The target is the multi-sensor hybrid histidine kinase from Simiduia, or possibly one domain of it.

Target sequence: MTSSSQPVDLATLQALFGDDHGLRLSILDEFCATTELYLSEFEAASTITAVGAVAHKLKSSARTVGANDLADICAGLEAAAKSGQQSVVDQLVPRLAPEIKKVSAFVASLPRT

Starting minibinder: SFAEELLELIKEVAKALLEKKDKFPEKDRKAKEQFVDFVEDLLEDVEEEEVERSKRFYLFHDRVAKKIIKRILKMQ

All structures and shifts in binding described here are computed predictions, and none has been checked by experiment.

## Candidate 1: D28S+R53A+F57I

Problem: In the starting design, our first baseline, Phe57 rests against target Leu37, Tyr38 and Glu41, while binder Asp28 and Arg53 make no steady contact. If the binder carried D28S+R53A+F57I, would binding get stronger?

Solution: No, it is predicted to weaken sharply, and no reliable bound arrangement emerges. The three changes came together, so none can be singled out.

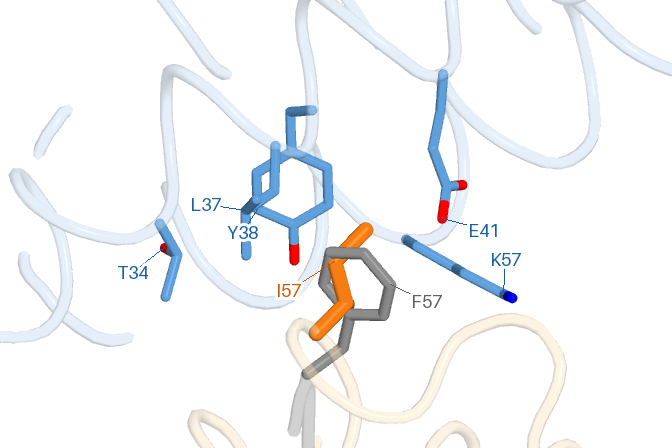
F57I near target Leu37, Tyr38 and Glu41, with the old side chain gray, the new one orange and target residues blue. Dashes in these pictures mark polar contacts in a single prediction; the discussion ignores those that don't recur across predictions.

## Candidate 2: Y58K

Problem: Binder Tyr58 only grazes target Lys57. Would swapping the baseline for Y58K improve our hit?

Solution: No, the prediction is a major setback. The binder's placement becomes uncertain, perhaps because the new lysine puts a positive charge beside the target's own.

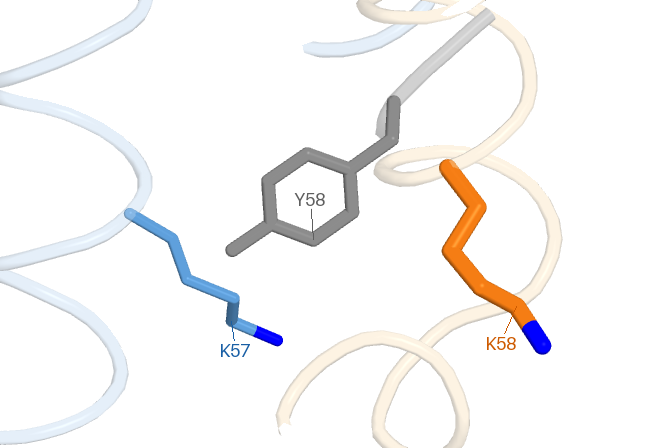
Y58K beside target Lys57.

## Candidate 3: F57R+R63S+R71Q

Problem: Binder Phe57 touches target Leu37, Tyr38 and Glu41, and binder Arg63 bonds with target Ser26 and Glu30. Binder Arg71 hydrogen-bonds to the target backbone at Ala15 and Leu16 while lying against Leu16 and Phe17. If built, would F57R+R63S+R71Q beat the baseline?

Solution: Probably not; it is expected to fall short. No dependable complex emerges, possibly because three contact sites are disturbed at once.

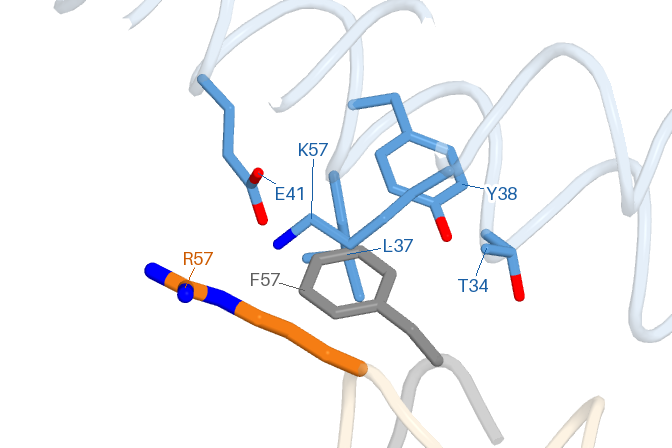
F57R near target Leu37, Tyr38 and Glu41.

## Candidate 4: K32M+F57I+H61F

Problem: Binder Lys32 has no steady partner, and Phe57 meets target Leu37, Tyr38 and Glu41. Binder His61 hydrogen-bonds to target Ser60 and touches Ser61. With K32M+F57I+H61F, would binding get stronger?

Solution: Yes, it is predicted to get much stronger, and this becomes the baseline. Met32 brushes target Leu16, Ile57 keeps target Tyr38, and Phe61 lies over both serines. Elsewhere, binder Phe35 shifts from target Leu16 to Thr64, while binder Phe24 and Asp28 reach target Leu16 and Ala15, respectively.

The small serines may leave a shelf that suits a nonpolar ring, though no change is isolated. F57I also appeared in candidate 1, so the accompanying changes matter.

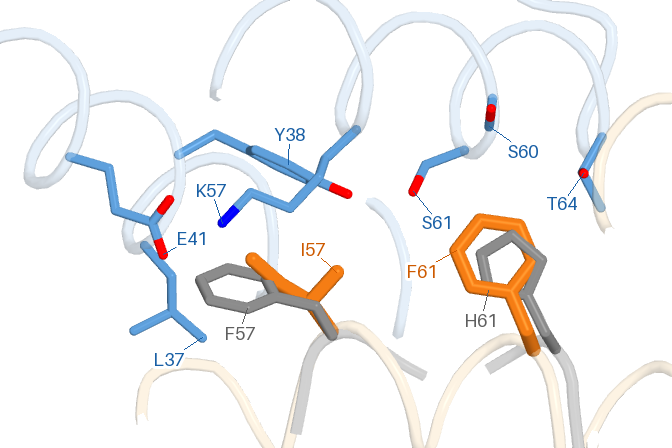
F57I and H61F near target Tyr38, Ser60 and Ser61.

## Candidate 5: R63K

Problem: Binder Arg63 now hydrogen-bonds to target Ser26 and leans on Ile27. Would switching to R63K be an improvement?

Solution: No, it is modelled as a lateral move. Lysine keeps the Ile27 contact and loses the hydrogen bond, suggesting that bond adds little.

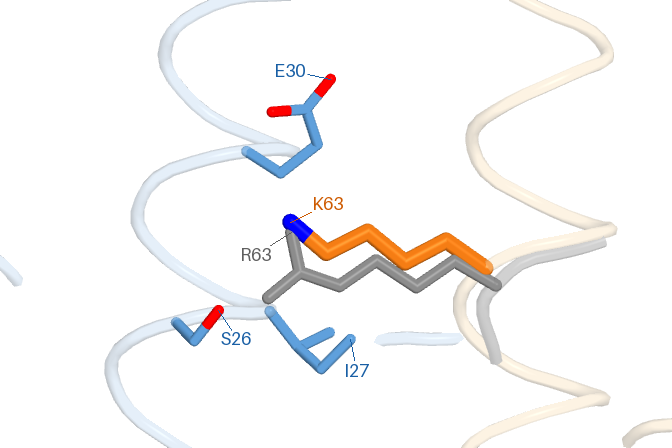
R63K near target Ser26, Ile27 and Glu30.

## Candidate 6: L7R

Problem: Leu7, in the binder's first helix, has no lasting contact with the target. Assuming L7R were built, would it beat the baseline?

Solution: Most likely, yes, by a wide predicted margin, so L7R is carried forward. Arg7 makes no steady contact either. Binder Ile57 gains target Leu37, binder Val64 gains target Phe17, and binder Asp41 trades a backbone hydrogen bond with target His56 for another hydrogen bond to that residue. Binder Phe24 and Phe38 lose target Leu16 and Thr64, respectively. The effect may be indirect, but these shifts do not clearly explain it.

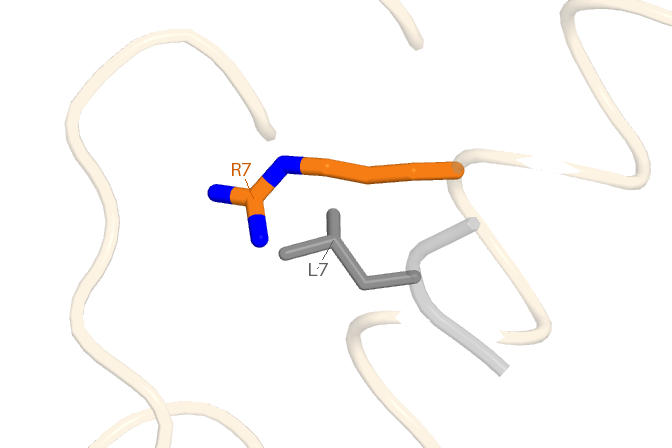
L7R, with the old binder laid onto the new pose and no target residue close enough to draw.

## Candidate 7: F38D+R53A+K67A

Problem: Binder Phe38 sits against target Arg63, binder Arg53 has no steady partner, and binder Lys67 lies along target Phe17 and Leu23. Would F38D+R53A+K67A strengthen binding?

Solution: No, predicted binding stays about the same. Asp38 forms a salt bridge with target Arg63, which may offset the lost ring. Ala67 still reaches both nonpolar partners.

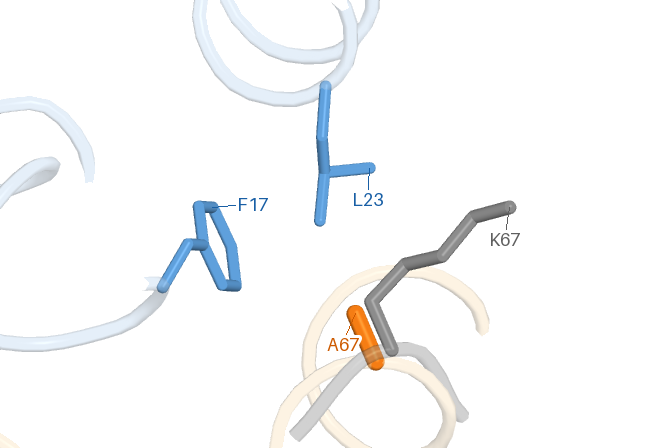
K67A beside target Phe17 and Leu23.

## Candidate 8: A31L+E50D+R71K

Problem: Binder Ala31 nestles against target Ala15 and Leu16, and binder Glu50 forms a salt bridge with target Lys57. Binder Arg71 still bonds to the target backbone at Ala15 and Leu16. Would adopting A31L+E50D+R71K improve our hit?

Solution: No, a large setback is predicted, with no trustworthy docked structure. Any of the changes could contribute: leucine may crowd a tight spot, aspartate has less reach than glutamate, and lysine offers fewer hydrogen bonds than arginine.

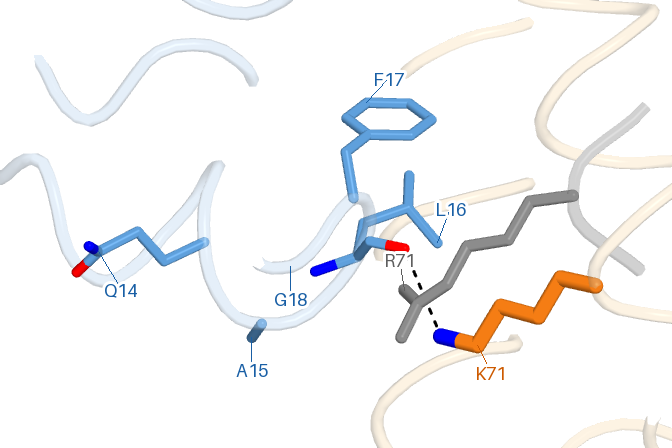
R71K near target Ala15, Leu16 and Phe17.

## Candidate 9: R63A

Problem: In this baseline, binder Arg63 forms a salt bridge with target Glu30. If built, would R63A come out ahead?

Solution: Probably not; the two are computed to be even. Alanine makes no steady contact, so the bridge looks dispensable, perhaps because binder Arg56 also pairs with Glu30.

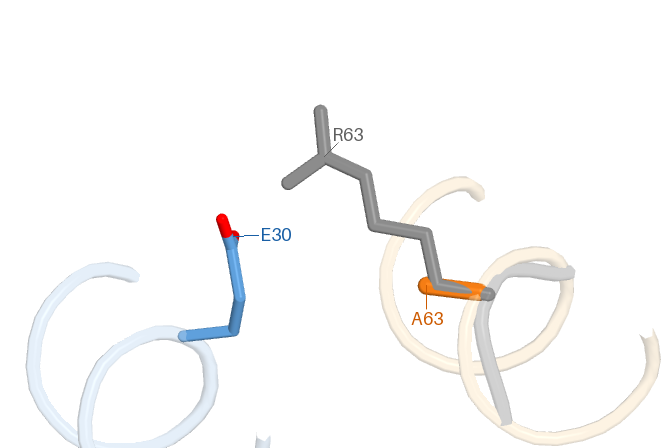
R63A beside target Glu30.

## Candidate 10: E50L

Problem: Glu50, in the binder's third helix, pairs with target Lys57. If the binder carried E50L, would it hold on more tightly?

Solution: No, binding is expected to weaken greatly. Leucine cannot form the salt bridge and finds no replacement contact. Since this is the only change, the charge pair probably matters.

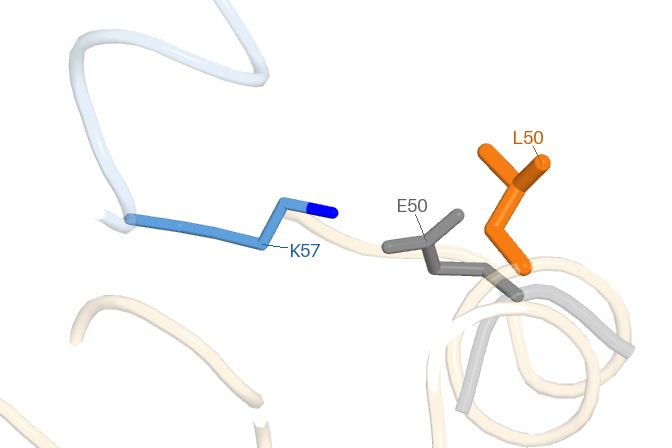
E50L beside target Lys57.

## Candidate 11: E4D

Problem: Glu4, in the binder's first helix, has no regular target partner. Would trading the baseline for E4D help?

Solution: No, the prediction is a sideways step. Aspartate keeps the charge and likewise stays out of the interface, which probably explains the tie.

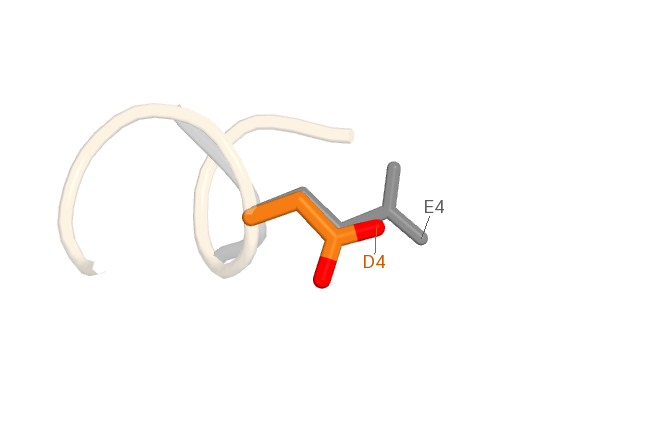
E4D, with no target residue near enough to show.

## Candidate 12: L42I

Problem: Leu42, in the binder's second helix, presses against target Lys57. Assuming L42I were made, would it outdo the baseline?

Solution: Probably not; their modelled binding is about equal. Ile42 touches target His56 instead. Binder Phe38 gains target Ser60, while binder Ser54 loses its hydrogen bond to target Lys57, and these shifts may cancel.

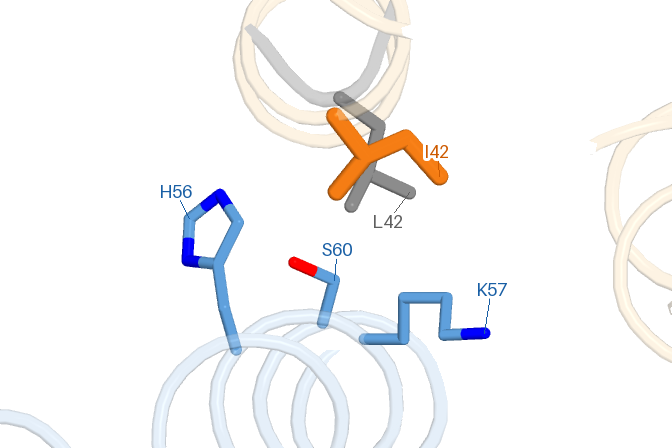
L42I near target His56, Lys57 and Ser60.

## Candidate 13: F35N+F61Y+R63G

Problem: Binder Phe35 touches target Thr64, binder Phe61 covers target Ser60 and Ser61, and binder Arg63 pairs with target Glu30. Would F35N+F61Y+R63G make binding stronger?

Solution: No, it is predicted to be far weaker, and the binder cannot be placed with confidence. Asparagine gives up nonpolar surface, tyrosine adds a hydroxyl that may not fit, and glycine may loosen the helix where alanine was tolerated. Their separate effects are unknown.

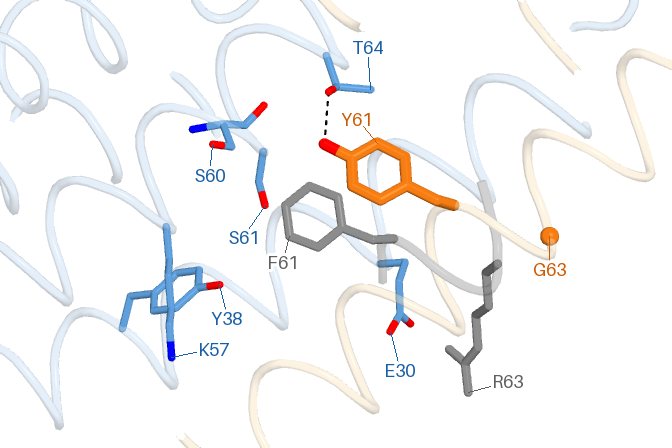
F61Y and R63G near target Glu30, Ser60 and Ser61.

## Candidate 14: S54K

Problem: Binder Ser54 hydrogen-bonds to target Glu41 and Lys57. Would moving to S54K improve our hit?

Solution: No, it is computed to be a severe setback, leaving the bound arrangement unresolved. Lysine could in principle pair with Glu41, but it may be too long for this spot and repel Lys57.

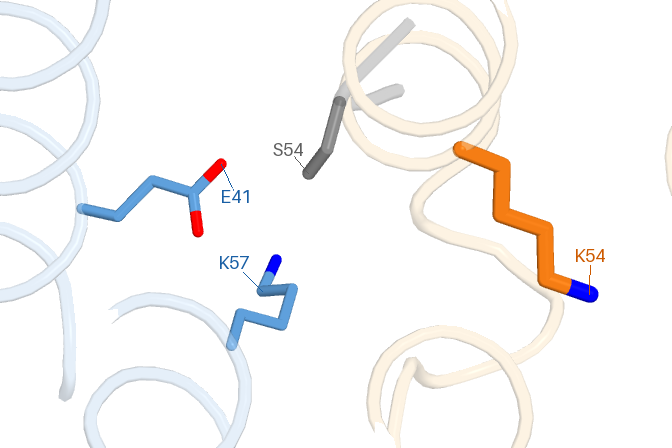
S54K laid onto the earlier design's pose, near target Glu41 and Lys57.

## Candidate 15: I57R

Problem: Binder Ile57 tucks against target Leu37 and Tyr38. If I57R were built, would it beat the baseline?

Solution: Probably not; it is predicted to fall far short. Arg57 makes a backbone hydrogen bond with target Tyr38 and a salt bridge with Glu41, and binder Asp45 bonds to target His56. However, the Leu37 contact and both hydrogen bonds from binder Ser54 disappear. The new bonds apparently cannot repay what arginine displaces.

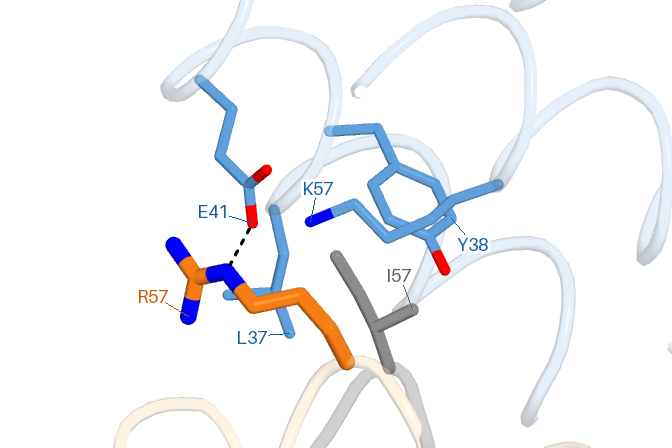
I57R among target Leu37, Tyr38, Glu41 and Lys57.

## Candidate 16: P25S+D28S+K67A

Problem: Pro25, in a binder loop, has no steady contact. Binder Asp28 touches target Ala15, and binder Lys67 meets target Phe17 and Leu23. Would P25S+D28S+K67A tighten binding?

Solution: No, it is expected to stay about level. Ser28 hydrogen-bonds to the backbone of target Ala15, Ala67 keeps both partners, and binder Phe38 gains target Ser60. As in candidate 7, the binder seems not to need a charge at position 67.

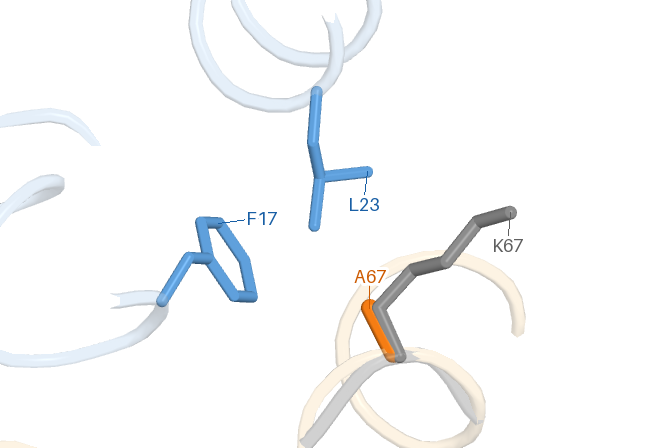
K67A next to target Phe17 and Leu23.

## Candidate 17: L42F+E50I+F61S

Problem: Binder Leu42 and Glu50 both engage target Lys57, while binder Phe61 covers target Ser60 and Ser61. Would replacing the baseline with L42F+E50I+F61S be an improvement?

Solution: No, the prediction is a steep decline, with no well-defined complex. Losing the Glu50 charge may be enough, given candidate 10, though added bulk at 42 and the missing ring at 61 could contribute.

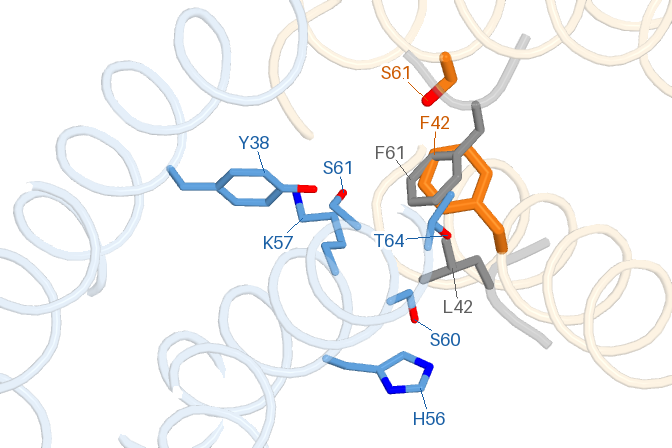
F61S and L42F laid onto the earlier design's pose, near target Lys57, Ser60 and Ser61.

## Candidate 18: L42M

Problem: Binder Leu42 rests on target Lys57. Assuming L42M were built, would it bind better than the baseline?

Solution: Probably not; it is modelled to trail badly. Met42 touches target Lys57 and Ser60, but binder Val64 loses target Thor64. Since isoleucine was tolerated, a longer, more flexible chain may disturb how the helices sit.

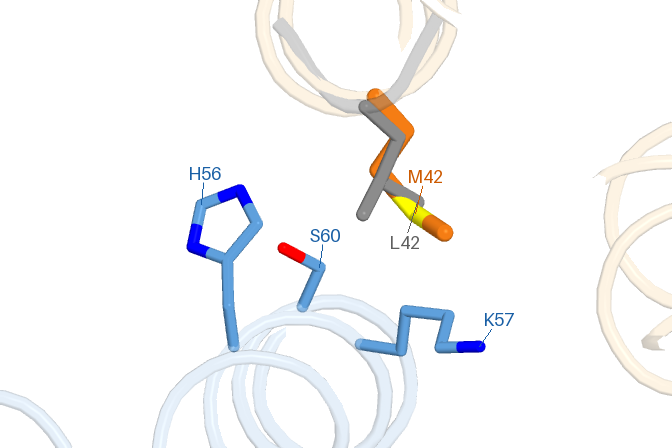
L42M near target His56, Lys57 and Ser60.

## Candidate 19: A31S+F38Y+E50S

Problem: Binder Ala31 meets target Ala15 and Leu16, binder Phe38 leans on target Arg63, and binder Glu50 pairs with target Lys57. With A31S+F38Y+E50S, would binding get stronger?

Solution: No, it is predicted to weaken substantially, and no credible placement emerges. Losing the Glu50 salt bridge is again a likely cause, although the other two changes cannot be cleared.

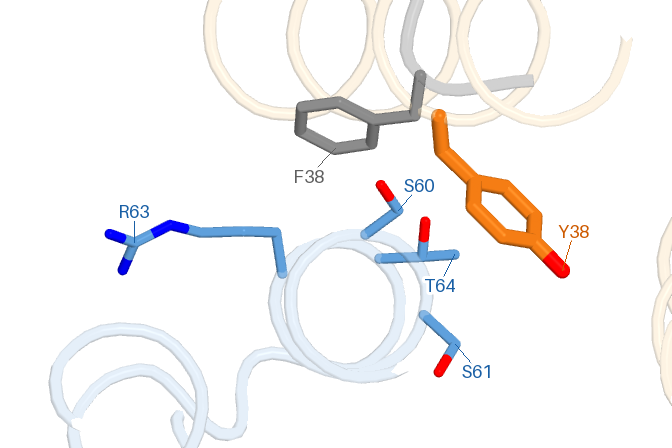
F38Y near target Ser60, Arg63 and Thr64.

## What this target wants

The best design is candidate 6, which carries L7R+K32M+F57I+H61F. It is predicted to bind far better than the starting design, with a confidently modelled interface.

Final sequence: SFAEELRELIKEVAKALLEKKDKFPEKDRKAMEQFVDFVEDLLEDVEEEEVERSKRIYLFFDRVAKKIIKRILKMQ

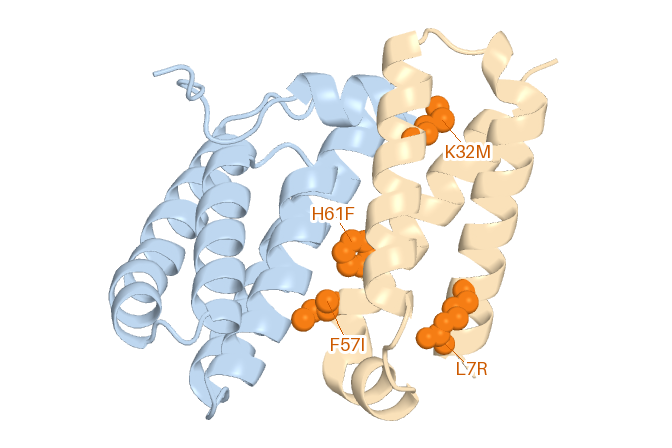
The whole final complex, with the target pale blue, the binder pale orange and side chains that differ from the start as orange spheres.

The predictions favor a largely nonpolar face on the binder's third helix. Ile57 meets target Leu37 and Tyr38, and binder Phe61 covers target Ser60 and Ser61, though both arrived with Met32 and share the credit. Binder Phe60, Val64 and Ile68, never varied, cover a patch that includes target Leu16, Phe17, Ile27, Phe31 and Thor64. The binder's second helix adds a small Ala31, an aromatic Phe35 and a branched leucine or isoleucine at 42.

Among the binder's polar residues, the predictions favor glutamate at 50 to pair with target Lys57, and a small serine at 54 to link target Glu41 and Lys57. Binder Arg71 bonds to the target backbone and looks worth keeping, although it was never changed alone. Binder Arg7 is favored for reasons the contacts leave unclear, while binder positions 63 and 67 tolerate alanine.

The changes to avoid, by these predictions, are a long positive side chain at binder position 54, 57 or 58, methionine at 42, and removal of the negative charge at 50.